Side-chain substitutions in a minibinder against a VapC family toxin

The target was a type II toxin-antitoxin system VapC family toxin from Alphaproteobacteria.

Target sequence: MRRASNAEGVPAPLVLLDTNVIVAALAEAHEHHRPSLALFAAEPPLNMAVAAHCYAEAFTTLTRRGLSVPFQWPPGEAWAALESVASVTRLVGLSPAQSFEAVRDFSASGQIGARIYDHMIGRAASACGAKILVTWNIGHFPRLGDGLEARTPIEVLAA

Starting binder sequence: MKNLLKFIKNLVKGGGFSKESKEILKDFEELKKEHPDKKLSDRALVYILMGPFGSKKPMTKEEEKLFEKKGNDALFELIKEKRKKK

Computed backbone of the complex, before any changes:
């Protein structure tokens, strides 16, 4: 007897979106716009998460002058776009303890400055059980561990 | 899952989409009302917005391969015809 129509309890893998993917999806002028936006139209649908602090990072990018894309959006428009992303993704984040531990662990890496935010995104992806961290900055994530891999939107869409 | 059309409607209200893209969204909604029998796909709207009516940038070879045959020819022609009447 065959009953191929029923799901067998293998959930769609959770993917976590890096800030740069979100920003690219929101702006037609962004060089990576099309594949980033296409994630939201994927078939079958992706199980997508966004870390809470990535919304703050995205807001910063959208409301300031950009180098490649001249952002400087009004704050209300930036929020409306981010709220739209939140409405179709899972909100995740690090606990206060996890956030504090991330700084301590980052201190051992020899890396400095804003790279800590990449580290925190990677930690958020691990904490929520994501299998893929979707990013345009693959080189920022050389070691994620625990079966978590960094992939570009193009690589995710091609799979 | 997810109401894709609602997402797109809210998304294009942001500062990153052209006037043309907003007009395409309006045209799409009107066409769904005018042609209920054609089963116009919300997913196809995303691919139309990425094409010549929305984005002005040429597609890369990777994008062309990736999005090959993702559009909806009927939707594309209906939008093309509707915009000619403007």
């Amino acid at each position: 007897m065959r009953r191929a129509s029923n799901a067998e309890g293998v959930p769609a893998p959770l993917v976590l979106l890096d800030t740069n993917v979100i920003v690219a999806a929101l702006a037609e002028a962004h060089e990576h716009h099309r594949p980033s936006l296409a994630l939201f139209a994927a078939e079958p649908p992706l199980n997508m998460a966004v870390a809470a602090h990535c919304y703050a990072e995205a807001f910063t990018t959208l409301t300031r002058r950009g180098l490649s894309v001249p952002f400087q959006w009004p704050p209300g428009e930036a929020w409306a776009a981010l709220e739209s992303v939140a409405s179709v993704t899972r909100l995740v984040g690090l606990s206060p303890a996890q956030s504090f531990e991330a700084v301590r662990d980052f201190s051992a890496s020899g890396q400095i400055g804003a790279r800590i935010y990449d580290h925190m995104i990677g930690r958020a992806a691990s904490a929520c059980g994501a299998k893929i961290l979707v990013t345009w900055n693959i080189g920022h994530f050389p070691r994620l561990g625990d079966g978590l891999e960094a992939r570009t939107p193009i690589e995710v869409l091609a799979a | 899952m997810k109401n894709l059309l609602k997402f797109i409607k809210n998304l294009v209200k942001g500062g990153g989409f052209s006037k043309e893209s907003k007009e395409i969204l309006k045209d799409f909604e009107e066409l769904k009302k005018e042609h209920p029998d054609k089963k116009l796909s919300d997913r196809a709207l995303v691919y139309i917005l990425m094409g010549p009516f929305g984005s002005k940038k040429p597609m890369t070879k990777e994008e062309e391969k990736l999005f090959e045959k993702k559009g909806n020819d009927a939707l594309f022609e209906l939008i093309k015809e509707k915009r000619k009447k403007k």

All structures and binding outcomes here were computed, and none was measured experimentally.

The first design was G14S/M50I. In the starting binder, loop residue G14 grazed target E77, while M50, in the third helix, packed against target R34 and hydrogen-bonded to it through the backbone. Predicted binding went up, and this design became the parent, the sequence on which further substitutions were made. S14 now lay against target W73, I50 kept both interactions with R34, and binder F17 reached target L37. The added packing may have helped, although neither substitution could be credited alone.

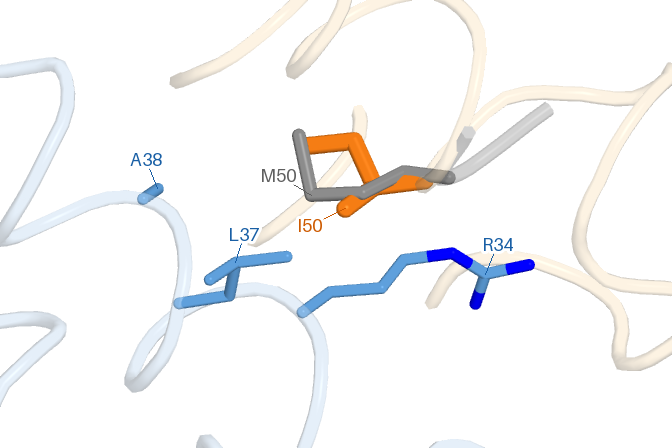
M50I beside target R34, L37 and A38, with the old side chain in gray, the new one in orange and target residues in blue. Here and below, any dashes link polar atoms that lie close in one sampled model; the text goes by what most predictions agree on, which may be fewer bonds.

In F7K/L66I, the original F7, in the first helix, lay against target F40, S84, V85 and V88, and L66, in the fourth, against target I154, L157 and A158. The pair rendered the binder far less potent in the prediction. The pose shifted, K7 retained only V88, and I66 lost A158. A charged lysine was probably a poor replacement for an aromatic ring on this largely nonpolar patch.

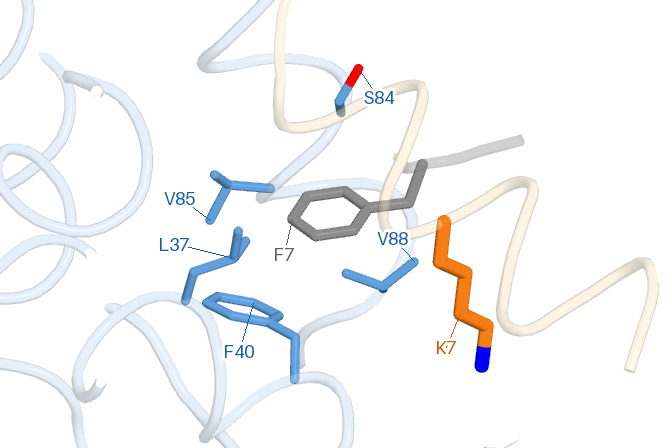
F7K with target F40, S84, V85 and V88.

L11Y/R43K changed a first-helix leucine touching target L26 and a third-helix arginine that formed a salt bridge with target E43 and hydrogen bonds to the backbone of target A41 and A42. When these were introduced into the parent, predicted binding declined sharply. Y11 added a hydrogen bond to the backbone of target A25, but binder F17 lost L26. K43 kept only the A42 hydrogen bond and made no salt bridge, suggesting that charge alone could not replace arginine's branched, multiply bonding tip.

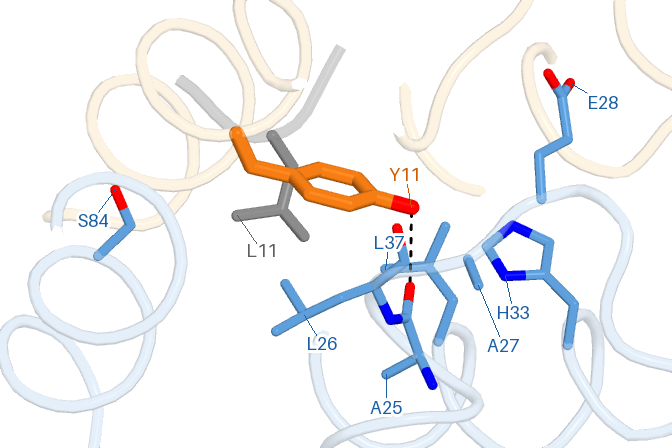
L11Y with target A25, L26 and L37.

S14G/I50M/F67Y reversed the earlier substitutions, which touched target W73 and R34, and altered F67, a fourth-helix residue resting on target R34, P35, A38 and L157. Modelled binding was impaired. G14 no longer reached W73, M50 still held R34, and Y67 made no stable contact. The added hydroxyl may have suited this site poorly, but the reversions could also explain the decline.

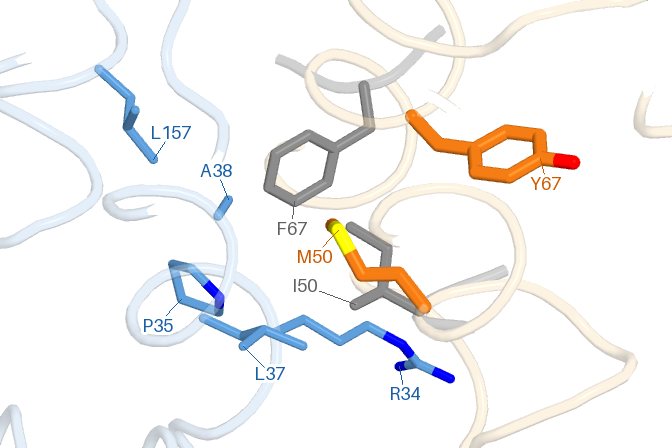
I50M and F67Y with target R34, P35, A38 and L157.

L11T/Y47I replaced the leucine on target L26 and a third-helix tyrosine that brushed target A41. The parent was predicted to remain the better binder. T11 still touched L26, whereas I47 had no lasting contact. Threonine's smaller, more polar side chain plausibly covered the target leucine less well.

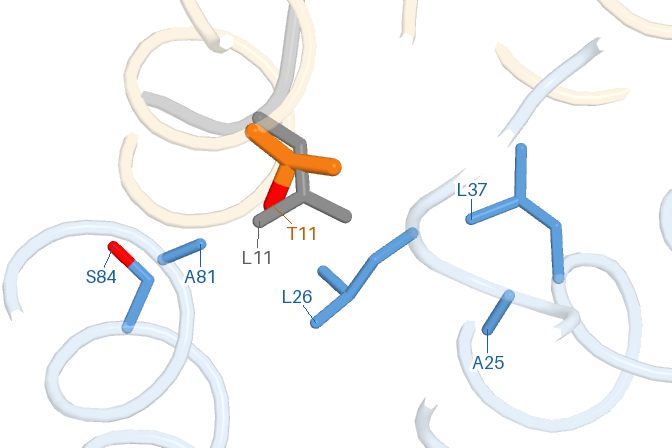
L11T with target A25, L26 and A81.

In L4K/F17Y, first-helix L4 had only skimmed target F40, while loop residue F17 had packed against target L26, E28, H33 and L37. Predicted binding dropped steeply. K4 made only glancing contacts. Y17 hydrogen-bonded to H33 and the backbone of target A25 but lost both leucines, and binder M1 left target F40 and V88. The new polar bonds apparently did not repay the lost hydrophobic packing.

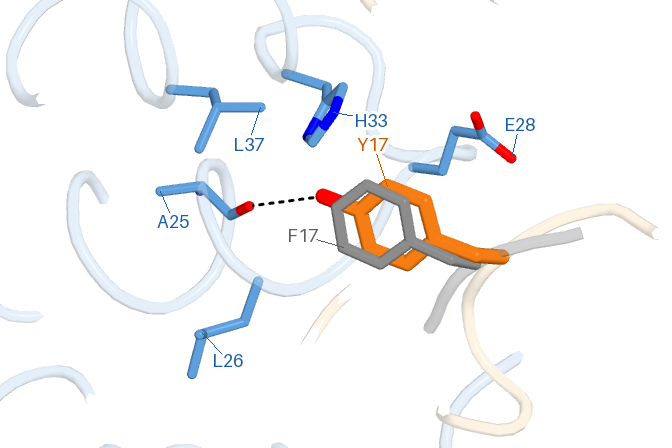
F17Y with target A25, L26, E28, H33 and L37.

S14F/V46M enlarged the serine against target W73 and a third-helix valine against target L37 and A41. This rendered the binder less potent in the model. M46 kept the same partners, but F14 moved to target A80. Binder G15 lost its hydrogen bond to target E77 and F17 lost target L26, so the bulky ring may have disturbed the loop.

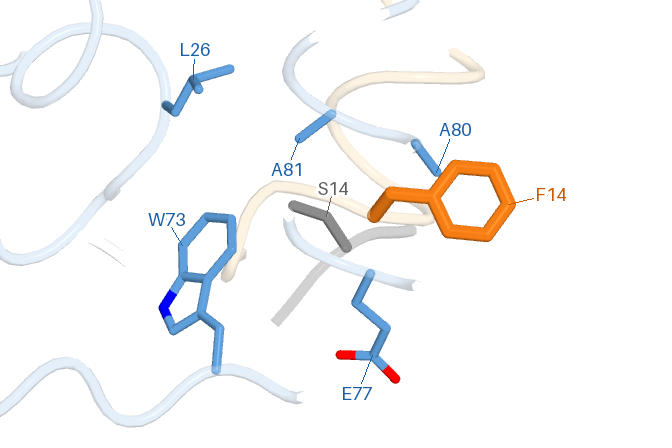
S14F with target W73, E77 and A80.

G16P/F67A replaced a loop glycine, bonded backbone to backbone with target E28, and the phenylalanine on target R34, P35, A38 and L157. With these in the parent, predicted binding declined greatly. No reliable pose emerged, so new contacts could not be assigned. Proline restricts the backbone and lacks an amide hydrogen, while alanine removes the ring, and either might have been responsible.

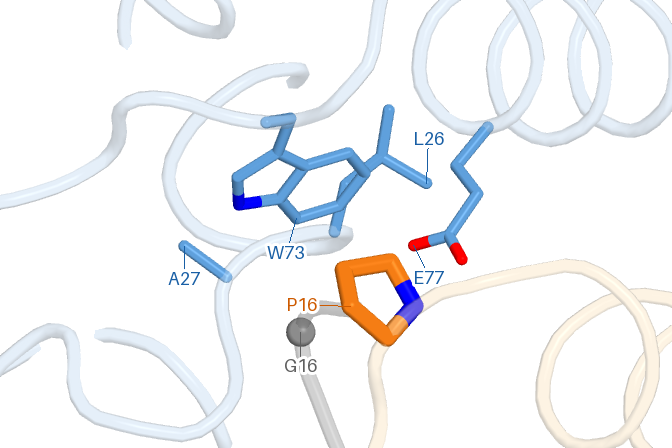
G16P with target L26, A27, W73 and E77.

M1K/L4M/G16I altered the terminal methionine on target F40 and V88, the leucine near F40, and the glycine bonded to target E28. Computed binding was impaired. M4 gained packing on F40, but K1 made no stable contact. I16 lost the E28 bond and lay against target W73, which binder S14 no longer touched. The branched side chain probably rearranged the loop.

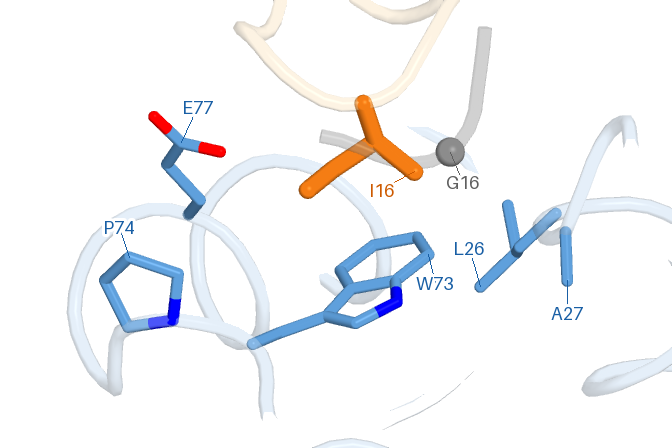
G16I with target L26, W73, P74 and E77.

In S18Y/I50D, the original loop serine hydrogen-bonded to target E28 through both backbone and side chain, and the isoleucine lay along target R34. The parent was expected to be by far the better binder. The variant could not be placed with confidence. Tyrosine was probably too long to reproduce serine's bonding, and aspartate, although opposite in charge to R34, offered little nonpolar surface for packing.

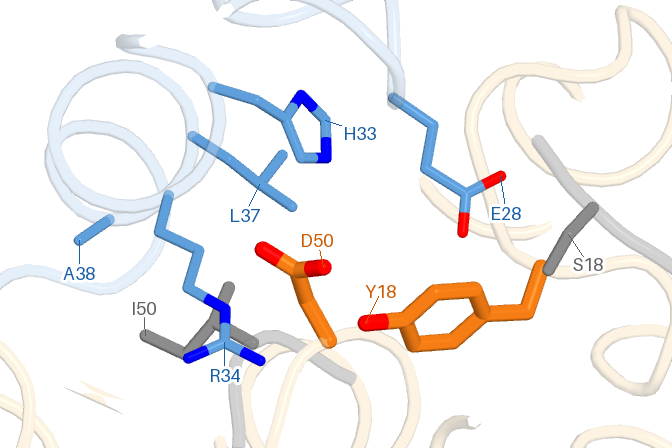
I50D and S18Y with target E28, H33, R34 and L37.

R43F/E63D changed two salt-bridging residues, the arginine paired with target E43 and a fourth-helix glutamate paired with target R34. Predicted binding fell a long way. F43 packed on target A41 and E43 but could supply none of arginine's polar bonds. D63 kept its bridge, yet binder L66 lost target I154 and A158, perhaps because the shorter acid drew the helix out of position.

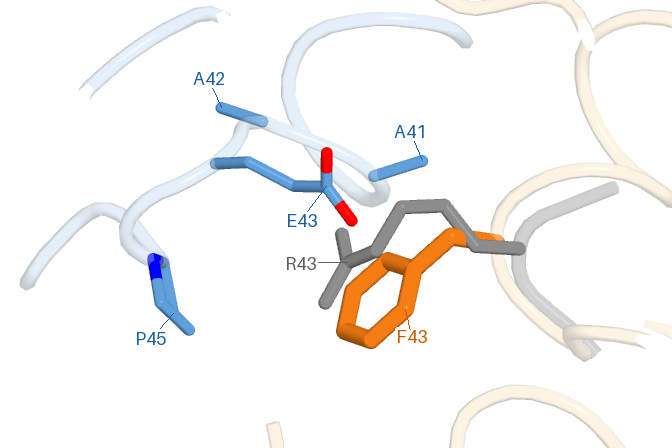
R43F with target A41, A42, E43 and P45.

G15P/K57P altered two loop residues. G15 had bonded through its backbone to target E77, and K57 had bonded to target R34 and the backbone of target A29. The prolines rendered the binder more potent in the prediction, and this design became the parent. P15 packed against target W73 and E77, and P57 kept the backbone bond to R34. Binder S55 lost its bond to R34, but G51 gained one, K56 formed a salt bridge with target E28, and I50 reached target L37. The prolines may have stiffened the loops in suitable shapes.

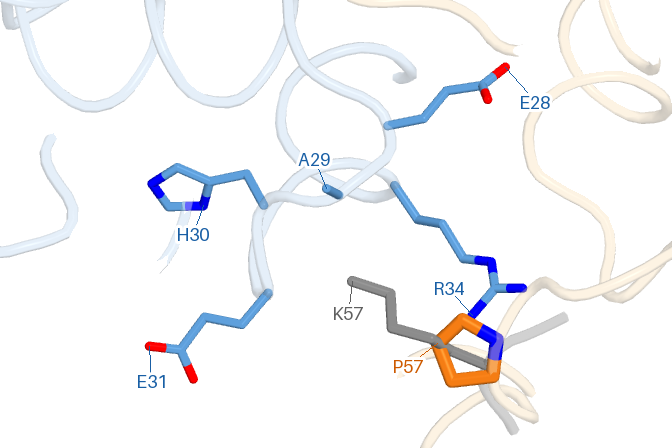
K57P with target E28, A29, H30 and R34.

G54L/N72D changed two loop residues with no stable target contact. When they were introduced, predicted binding held about steady, and the parent was retained. L54 grazed target E28, and D72 stayed clear of the target. Binder G51 lost its bond to target R34, while K56 traded its salt bridge for packing on R34, changes that may have roughly balanced.

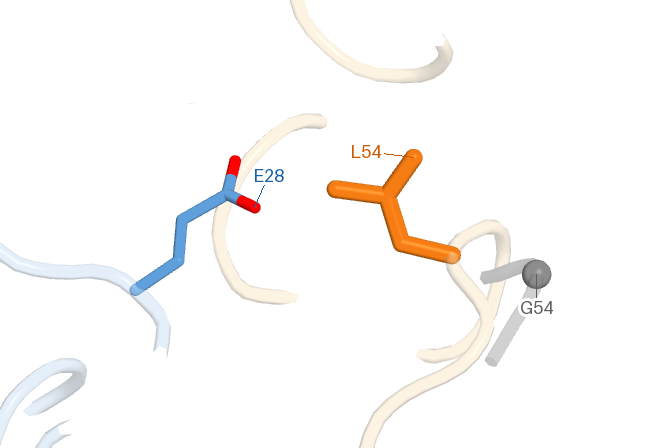
G54L beside target E28.

G16A/R43I/F67Y replaced the glycine bonded to target E28, the arginine bonded to target A41, A42 and E43, and the phenylalanine on target R34, A38 and L157. Modelled binding was severely impaired, and no dependable pose was found. Each position had also been changed in earlier weakened designs, but their shares of this loss could not be separated.

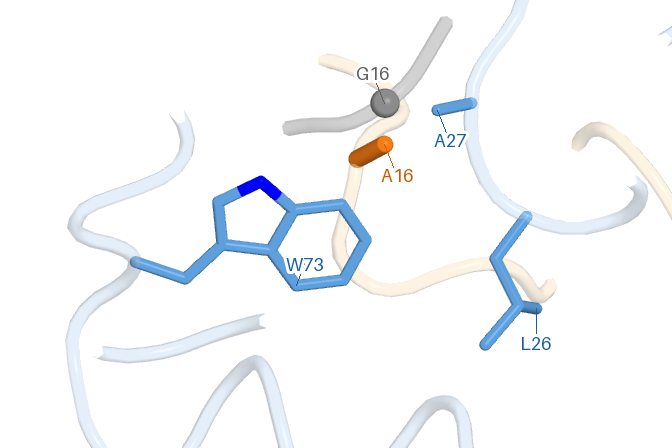
G16A laid onto the parent's pose, with target L26, A27 and W73.

L11I/N72D/A74E changed the leucine on target L26 and two residues without stable contacts, loop N72 and fifth-helix A74. The design was predicted to outperform the parent and replaced it. I11 still packed on L26, neither acid engaged the target, and binder N10 lost a hydrogen bond to target S84. The contacts did not explain the gain.

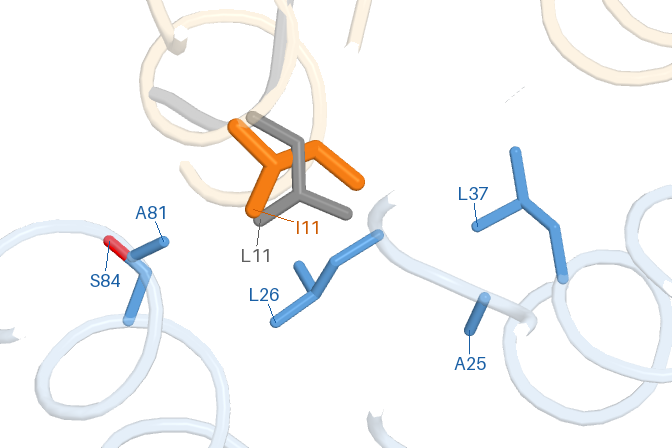
L11I with target A25, L26, L37 and S84.

The best design overall carried L11I/G14S/G15P/M50I/K57P/N72D/A74E and was predicted, with a confidently modelled interface, to bind far better than the starting binder.

Final binder sequence: MKNLLKFIKNIVKSPGFSKESKEILKDFEELKKEHPDKKLSDRALVYILIGPFGSKPPMTKEEEKLFEKKGDDELFELIKEKRKKK

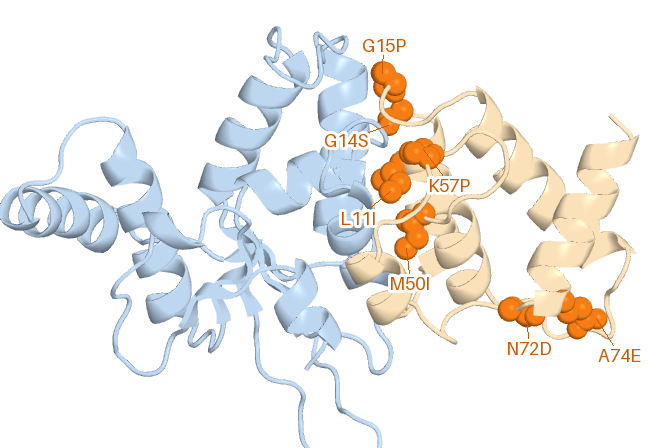
The final complex, with the target in pale blue, the binder in pale orange and side chains differing from the start as orange spheres.

Although substitutions were always tested in groups, the predictions favored a consistent chemistry. The target's nonpolar patches suited hydrophobic binder residues: F7 on target F40, V85 and V88, I11 and F17 on target L26, L66 on target I154, L157 and A158, and F67 on target A38. Target W73 suited compact neighbors, binder S14 and P15.

The target's charged residues called for precisely placed partners. Target E28 was held by binder G16, S18, S21 and K56, and target A41 and E43 by binder R43. Target R34 was surrounded by packing from binder I50, a salt bridge from E63, and backbone bonds from positions 50, 51, 57 and 58. The predictions argued against charge at binder positions 7 and 50, tyrosine at 11, 17 and 67, bulky rings at 14 and 18, and giving up the glycine at 16 or the arginine at 43.